Engineer: The target is an IS200/IS605 family transposase from Chloroflexota: MPYWQLFYHVVWATKNRTPLLTPEVEPIIYGFLRSKAIKMEATVFALNGTVDHVHMVVAIPPKIAVAKFIGQVKAVASTRFNKSGLSPTPFFWQEEYAVFSFDRKRLPNYIAYVERQKEHHTQGTTIPVLERTNGGIIRAVCEPATVYAVEEERWRQELLLLSELT

The starting nanobody, numbered sequentially, is: QWQLVESGGGLVQAGGSLRLSCTASGRTSKNDDVGWYRQTAGNEREWVAFIHGDDFTAYADSVKGRFTISRDNAKNTVYLQMNSLKPEDTAVYYCARYADDPDQDGYEMYWGQGTPVTVSS

Backbone model:
Amino acid sequence: MPYWQLFYHVVWATKNRTPLLTPEVEPIIYGFLRSKAIKMEATVFALNGTVDHVHMVVAIPPKIAVAKFIGQVKAVASTRFNKSGLSPTPFFWQEEYAVFSFDRKRLPNYIAYVERQKEHHTQGTTIPVLERTNGGIIRAVCEPATVYAVEEERWRQELLLLSELT
Amino acid sequence: QWQLVESGGGLVQAGGSLRLSCTASGRTSKNDDVGWYRQTAGNEREWVAFIHGDDFTAYADSVKGRFTISRDNAKNTVYLQMNSLKPEDTAVYYCARYADDPDQDGYEMYWGQGTPVTVSS
């Protein structure tokens, strides 16, 4: 058996940020996400969010491409929910997502941040780089190098706030 | 291809208990997502409980604290333990199961035939 420690923070939103993750819907969608993750042999350490987006702290086996994992858990959860008949309103995700890998030492920080998602959004204590659900600036538009240097420093500074949560 | 058989329904007095069973046949799949639903005449099916592949459970507010969903993978069976039953719990109870079918990517939802429950006052 290979030895691996591959930890990720994944974040994505509902389509158009529609507030579809109501208190009635959220536990069902979250259960479908966890179930599929387990069938793909991943370990979910935290799963939480608000009415319009979800964060997952997860370990993904190296035999599974990260994009395949994220695509599958999203697609299966929305499709199973829509087939369940619980709501006349269809449930859709955005197509995109954001993912960061991190080392094992940071696992408690990411878990703490994700477990308190609703509190963070109520109190204005969110960490902006962990709340973006897509890449933001499109590289295909050939942005200046100075813009990238500033953004790289800012996201690093934003991640330092994570260490204060544990 | 999937057959789901609900059992354990019947007549019970208010305050009583029943345990419903949902047994799958035809294809065995461990840790599938399974839900219980109920329906009264003239109404849409109402979600009652889910047990997810990691044994995480969720309940509708109307049954929380009174009903418990559980699983026995060896028997390919999911249970709904219904305690402190009320006349409002009178319905036909259905189980629904999502199977990881390679041809279907785990999207198909299979329903049982239903088992009637009557709670007298």

Analyst: All structures and binding outcomes here are predicted, not measured.

Engineer: The first trial is F50K/D100G. Binder F50 rests against target I28 and F32, while binder D100 touches target K39 and salt-bridges R80. Is this a downgrade?

Analyst: Yes, a predicted downgrade, with no reliable pose. Putting charge on a hydrophobic patch or losing the salt bridge could be responsible. The starting design remains the parent.

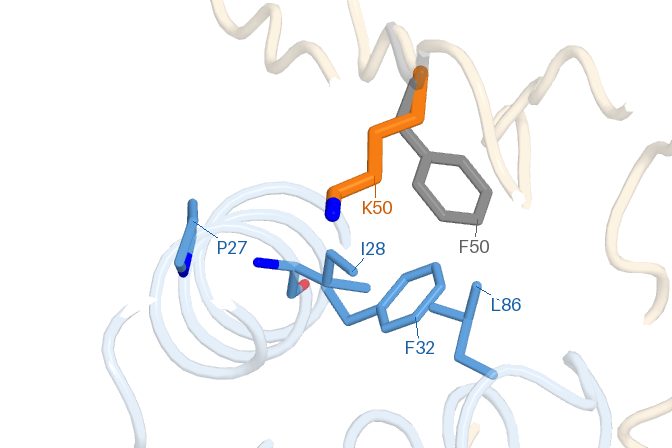
F50K overlaid on the parent's pose near target I28 and F32, with the old side chain gray, the new orange and target residues blue. Each close-up shows one of several predicted models, with close polar atoms joined by dashes; the discussion ignores those that don't recur across predictions.

Engineer: Binder D54, in CDR2, lies against target R34 and I38. What's the verdict on D54Y?

Analyst: Favorable: predicted binding improves greatly, making this the parent. The tyrosine contacts only target I38, whose nonpolar surface may suit a ring in this setting.

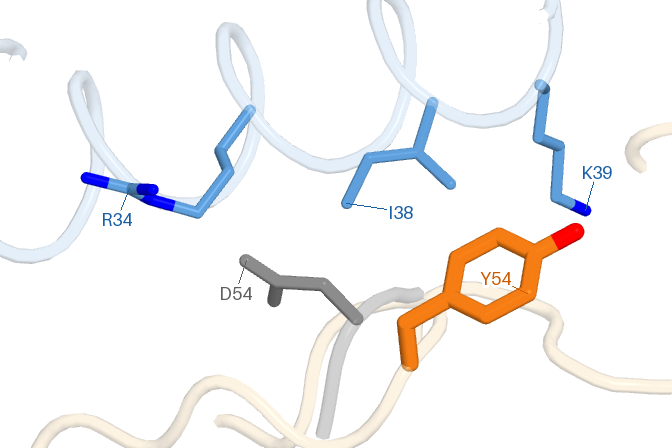
D54Y beside target R34 and I38.

Engineer: Binder K30 grazes target K39, and binder D100 now pairs with target K39 and R80. How does K30Y/D100Y compare?

Analyst: It probably underperforms the parent by far, and its placement is uncertain. Replacing an acid with a bulky ring between positive charges may hurt, but neither substitution is isolated.

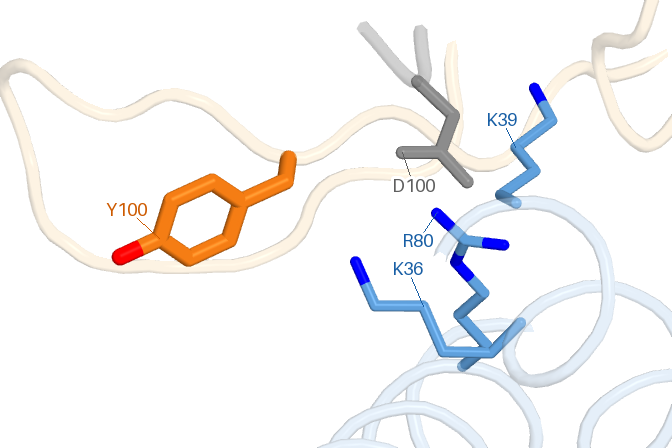
D100Y overlaid on the parent's pose near target K39 and R80.

Engineer: Binder H52 sits on target G31 and F32, and binder G53's backbone hydrogen-bonds to target S35. Would H52F/G53I bind any differently?

Analyst: Yes, more strongly in the prediction, and both carry forward. Those contacts persist, while the isoleucine adds packing against target S35, I38 and K39. Together they plausibly cover this helix with more nonpolar surface.

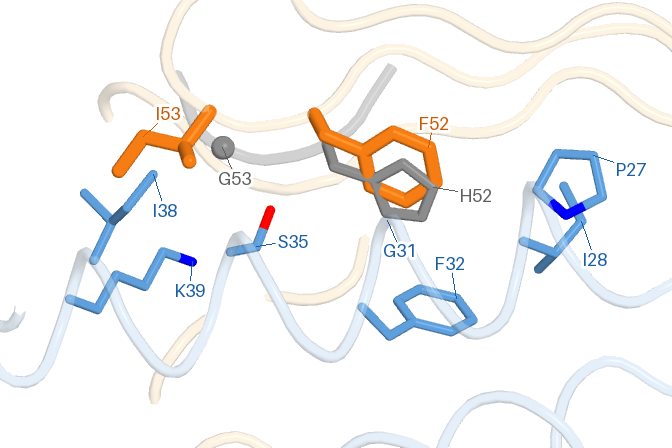
H52F/G53I against target G31, F32, S35, I38 and K39.

Engineer: Does D100E, lengthening the acid that bridges target K39 and R80, improve or worsen binding?

Analyst: Neither; it is modelled as neutral, so the parent stays. Glutamate keeps only the bridge to target R80, suggesting some latitude in how this acid pairs.

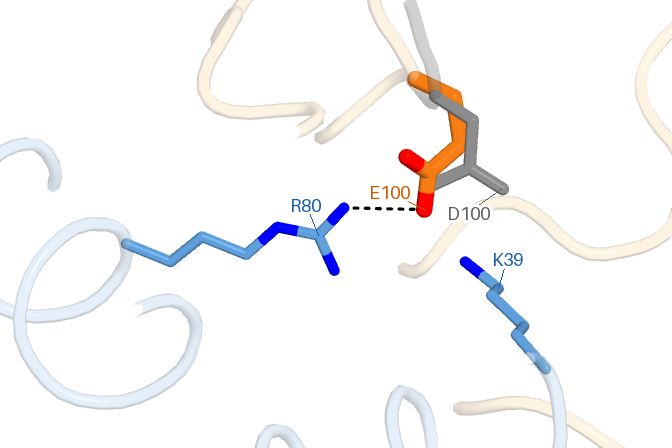
D100E near target K39 and R80.

Engineer: Binder Y54 leans on target I38. Does the reversion Y54D bind more tightly?

Analyst: Yes, it is predicted to, and it becomes the parent. Aspartate still touches target I38 and salt-bridges R34, while binder D32 gains bridges to target K39 and R80. The preference at binder position 54 has flipped, perhaps because its new neighbors position the acid better.

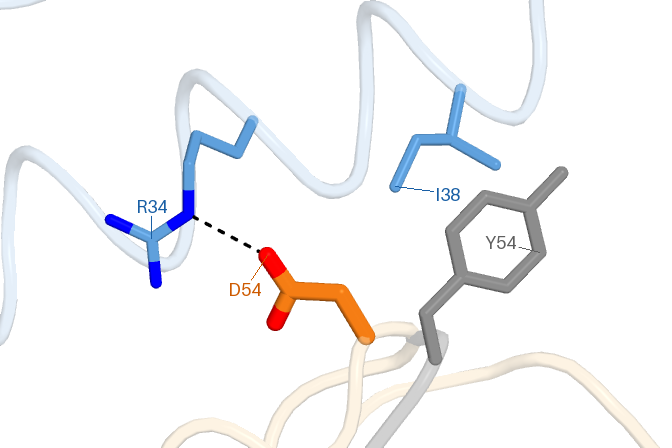
Y54D beside target R34 and I38.

Engineer: In CDR3, binder Y98 contacts target F32 and R80 and hydrogen-bonds to the latter's backbone. Binder D105 skims target Q72 and V76. Is Y98N/D105Q a step down?

Analyst: Yes, a computed step down. Asparagine retains only packing on target R80, and glutamine finds no stable partner. Losing the ring is a likely cause, though the substitutions come together.

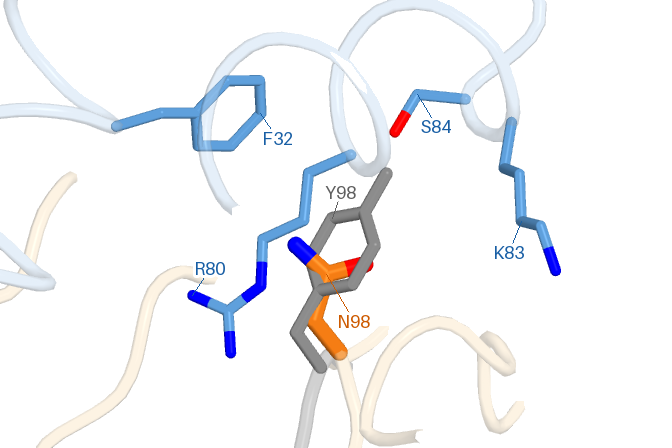
Y98N near target F32 and R80.

Engineer: Binder D33 touches target F32, hydrogen-bonds to S35 and salt-bridges R80. Binder E108 pairs with target K83. What's the verdict on D33I/E108R?

Analyst: Neutral: predicted binding is unchanged, and neither is kept. Isoleucine packs against target F32 and S35, while arginine makes no lasting contact. Nonpolar packing may offset the lost salt bridges.

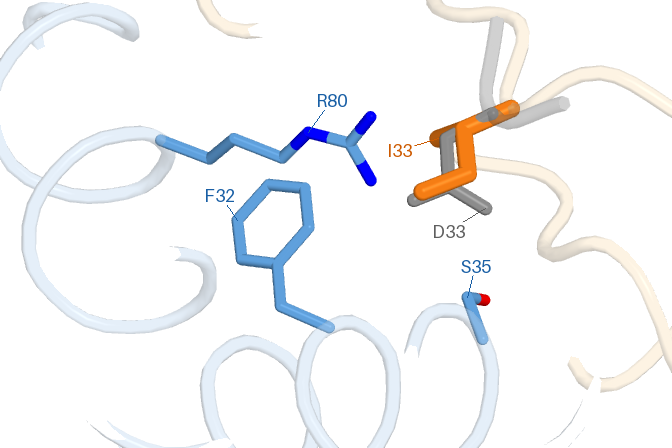
D33I beside target F32, S35 and R80.

Engineer: Evaluate D54Q, which replaces the binder's acid at target R34 and I38.

Analyst: It probably falls short of the parent. Glutamine keeps target I38 but loses the bridge to R34. Like the comparison with tyrosine, this suggests the charge helps once binder F52 and I53 are present.

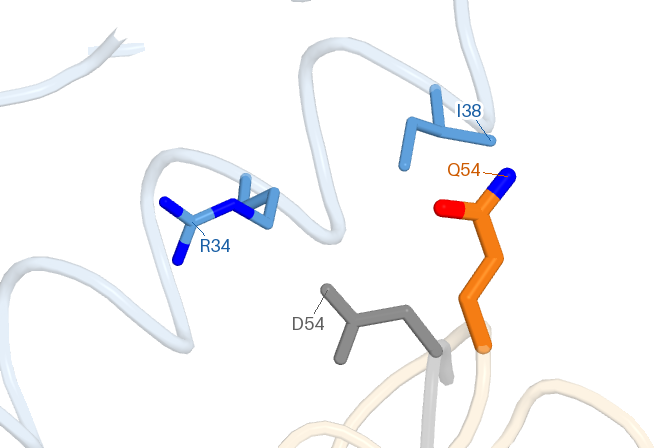
D54Q beside target R34 and I38.

Engineer: Binder D33 salt-bridges target R80, and binder G106's backbone hydrogen-bonds to that same arginine. Would D33R/G106Y change binding?

Analyst: Yes, it is expected to be far weaker, and no dependable pose emerges. The new arginine may repel target R80, or tyrosine may not fit where glycine does.

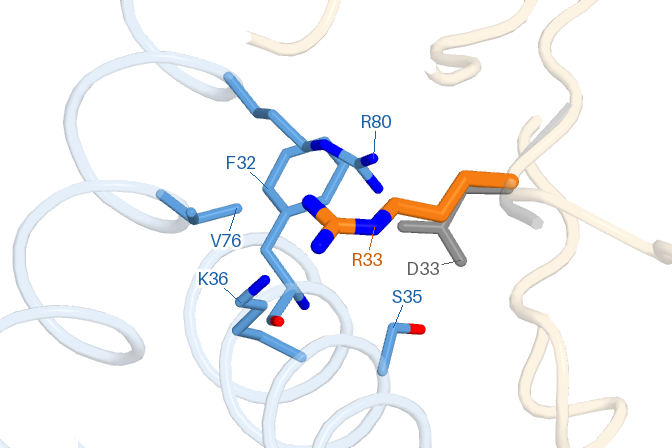
D33R overlaid on the parent's pose near target F32, S35 and R80.

Engineer: Binder Y98 spans target F32 and R80, and binder D100 now pairs with target K39 alone. Does Y98R/D100E help or hurt?

Analyst: It hurts predicted binding. Arginine lies along target R80 and hydrogen-bonds to S84 but misses F32, while glutamate hardly reaches target K39. D100E is neutral on an earlier parent, which points tentatively to the lost tyrosine.

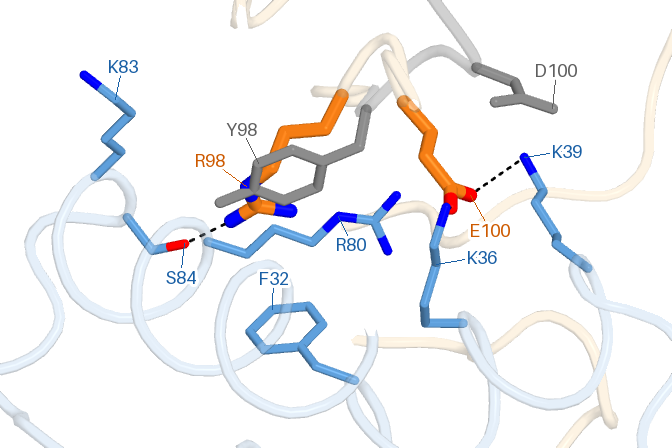
Y98R/D100E among target F32, K39, R80 and S84.

Engineer: Y98R/M109I replaces that tyrosine along with binder M109, which rests on target K83. Does it bind more tightly?

Analyst: No, modelled binding is weaker. Arginine hydrogen-bonds to target S84 and R80's backbone, but again misses F32 and brings its positive charge near R80's. Isoleucine only brushes target K83 and S84. Repulsion and poorer packing may both contribute.

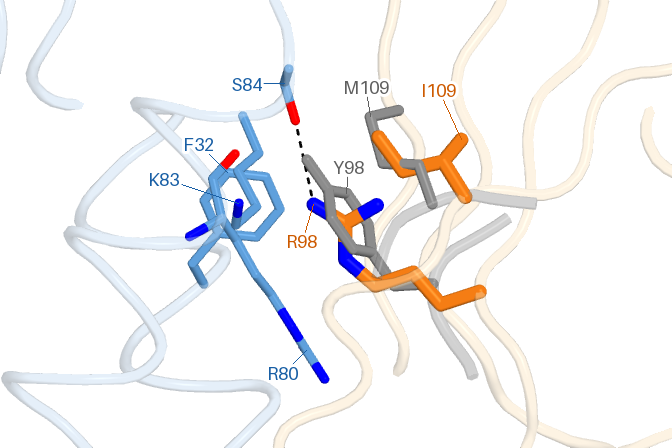
Y98R/M109I near target F32, R80, K83 and S84.

Engineer: Y98L/D100E again alters the ring on target F32 and R80 and the acid at target K39. Is it a downgrade?

Analyst: Yes, by prediction. Leucine keeps both packing partners without the backbone hydrogen bond, and glutamate bridges target K36 and K39. Hydrophobic contact alone seems insufficient to replace the tyrosine.

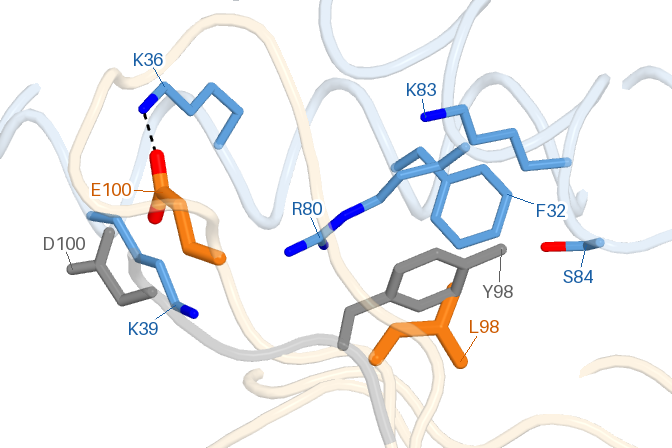
Y98L/D100E among target F32, K36, K39 and R80.

Engineer: Binder I53 nestles against target S35, I38 and K39. What's the verdict on I53Q?

Analyst: Unfavorable, with weaker predicted binding. Glutamine keeps the same partners and backbone hydrogen bond, so its own contacts don't explain the drop. A branched, nonpolar side chain may simply suit target I38 better.

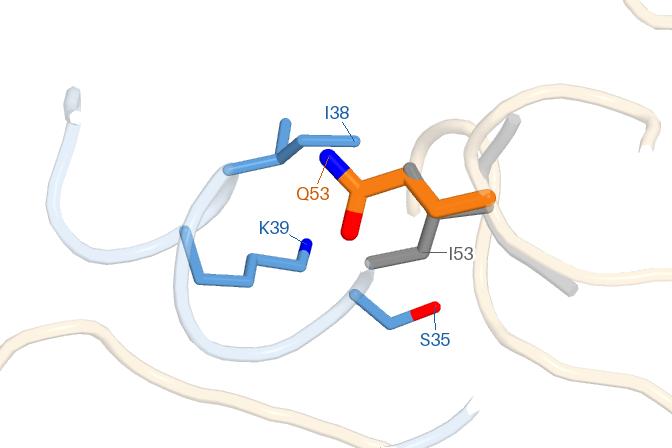
I53Q against target S35, I38 and K39.

Engineer: Binder F56 lies on target R34. How does F56R fare?

Analyst: It probably matches the parent, which stays. Arginine still packs against target R34 despite their like charges, though binder D54 loses its bridge there. That bridge is apparently not essential in every setting.

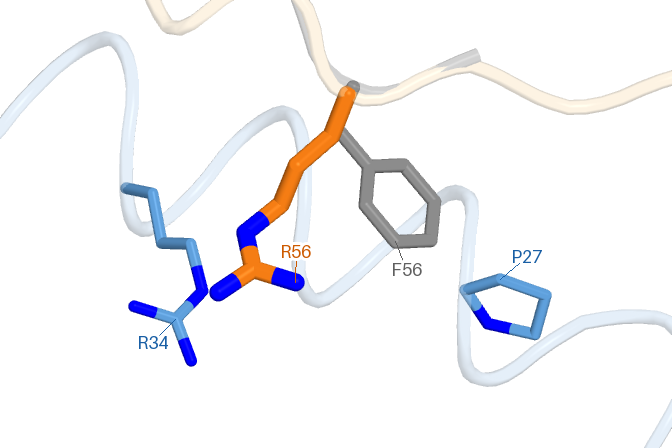
F56R near target P27 and R34.

Engineer: Binder F50 covers target I28, F32, S84 and L86, and binder F52 covers target I28, G31 and F32. Would F50Y/F52Y bind differently?

Analyst: Yes, more weakly as modelled. Binder Y50 loses target S84 and L86, while binder Y52 trades packing on target I28 for a hydrogen bond to its backbone. This largely nonpolar patch may accommodate one or both hydroxyls poorly.

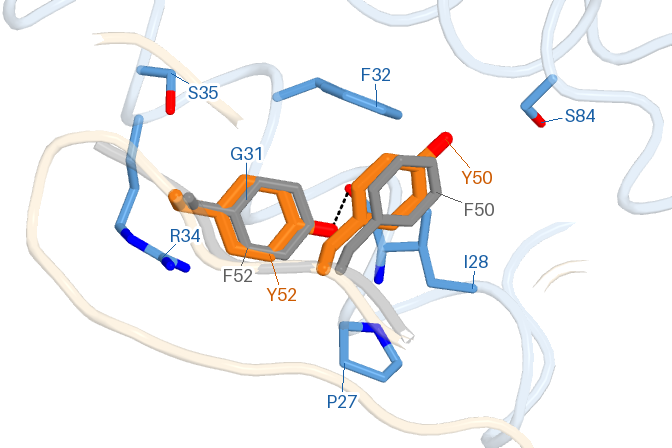
F50Y/F52Y against target I28, G31, F32 and S84.

Engineer: Does F52L, removing the ring over target I28, G31 and F32, improve or worsen binding?

Analyst: It is predicted to worsen it. Leucine retains target G31 and F32 but loses I28, possibly because it is too short.

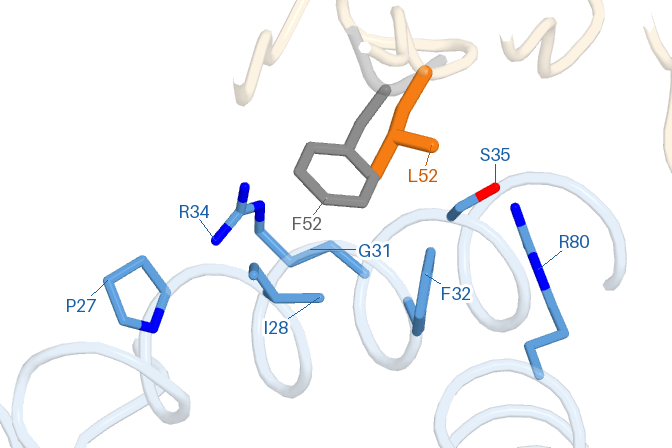
F52L near target I28, G31 and F32.

Engineer: At that same patch, does F52M bind more tightly than the parent?

Analyst: No, computed binding is weaker, although methionine touches all three target residues. Reach alone therefore seems insufficient; a flat ring may fit best over target G31, which has no side chain.

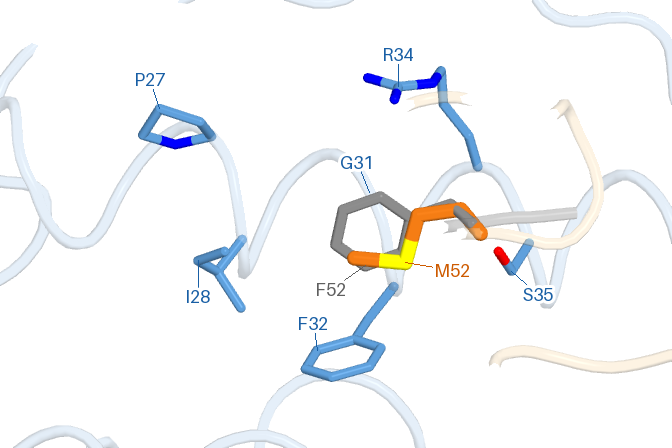
F52M near target I28, G31 and F32.

Engineer: Which design is best overall?

Analyst: The starting nanobody with H52F/G53I, predicted to bind far better than the start: QWQLVESGGGLVQAGGSLRLSCTASGRTSKNDDVGWYRQTAGNEREWVAFIFIDDFTAYADSVKGRFTISRDNAKNTVYLQMNSLKPEDTAVYYCARYADDPDQDGYEMYWGQGTPVTVSS

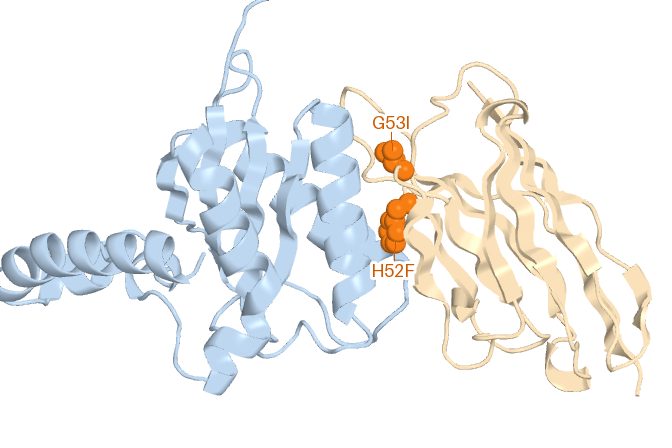
The final complex, with the target pale blue, the binder pale orange and the H52F/G53I side chains as orange spheres.

Engineer: What does this target want from a binder?

Analyst: The predictions favor a hydrophobic center bordered by acids. Binder W47, F50 and F52 cover the patch formed by target I28, G31, F32 and L86, and binder I53 extends the packing toward target I38. Binder Y98 supplies both a ring and a hydrogen bond at target F32 and R80, and every variant replacing it fares worse.

Binder D32, D33, D54 and D100 face the positive rim of target R34, K39 and R80. Some of these salt bridges appear dispensable, and aspartate beats tyrosine at binder position 54 only with F52 and I53 in place.

On the binder, the predictions discourage leucine or methionine at 52 and glutamine at 53 or 54. Less certainly, because they come in pairs, they also discourage lysine at 50, hydroxyls on the rings at 50 and 52, removing the acid at 100, and arginine at 33 with tyrosine at 106.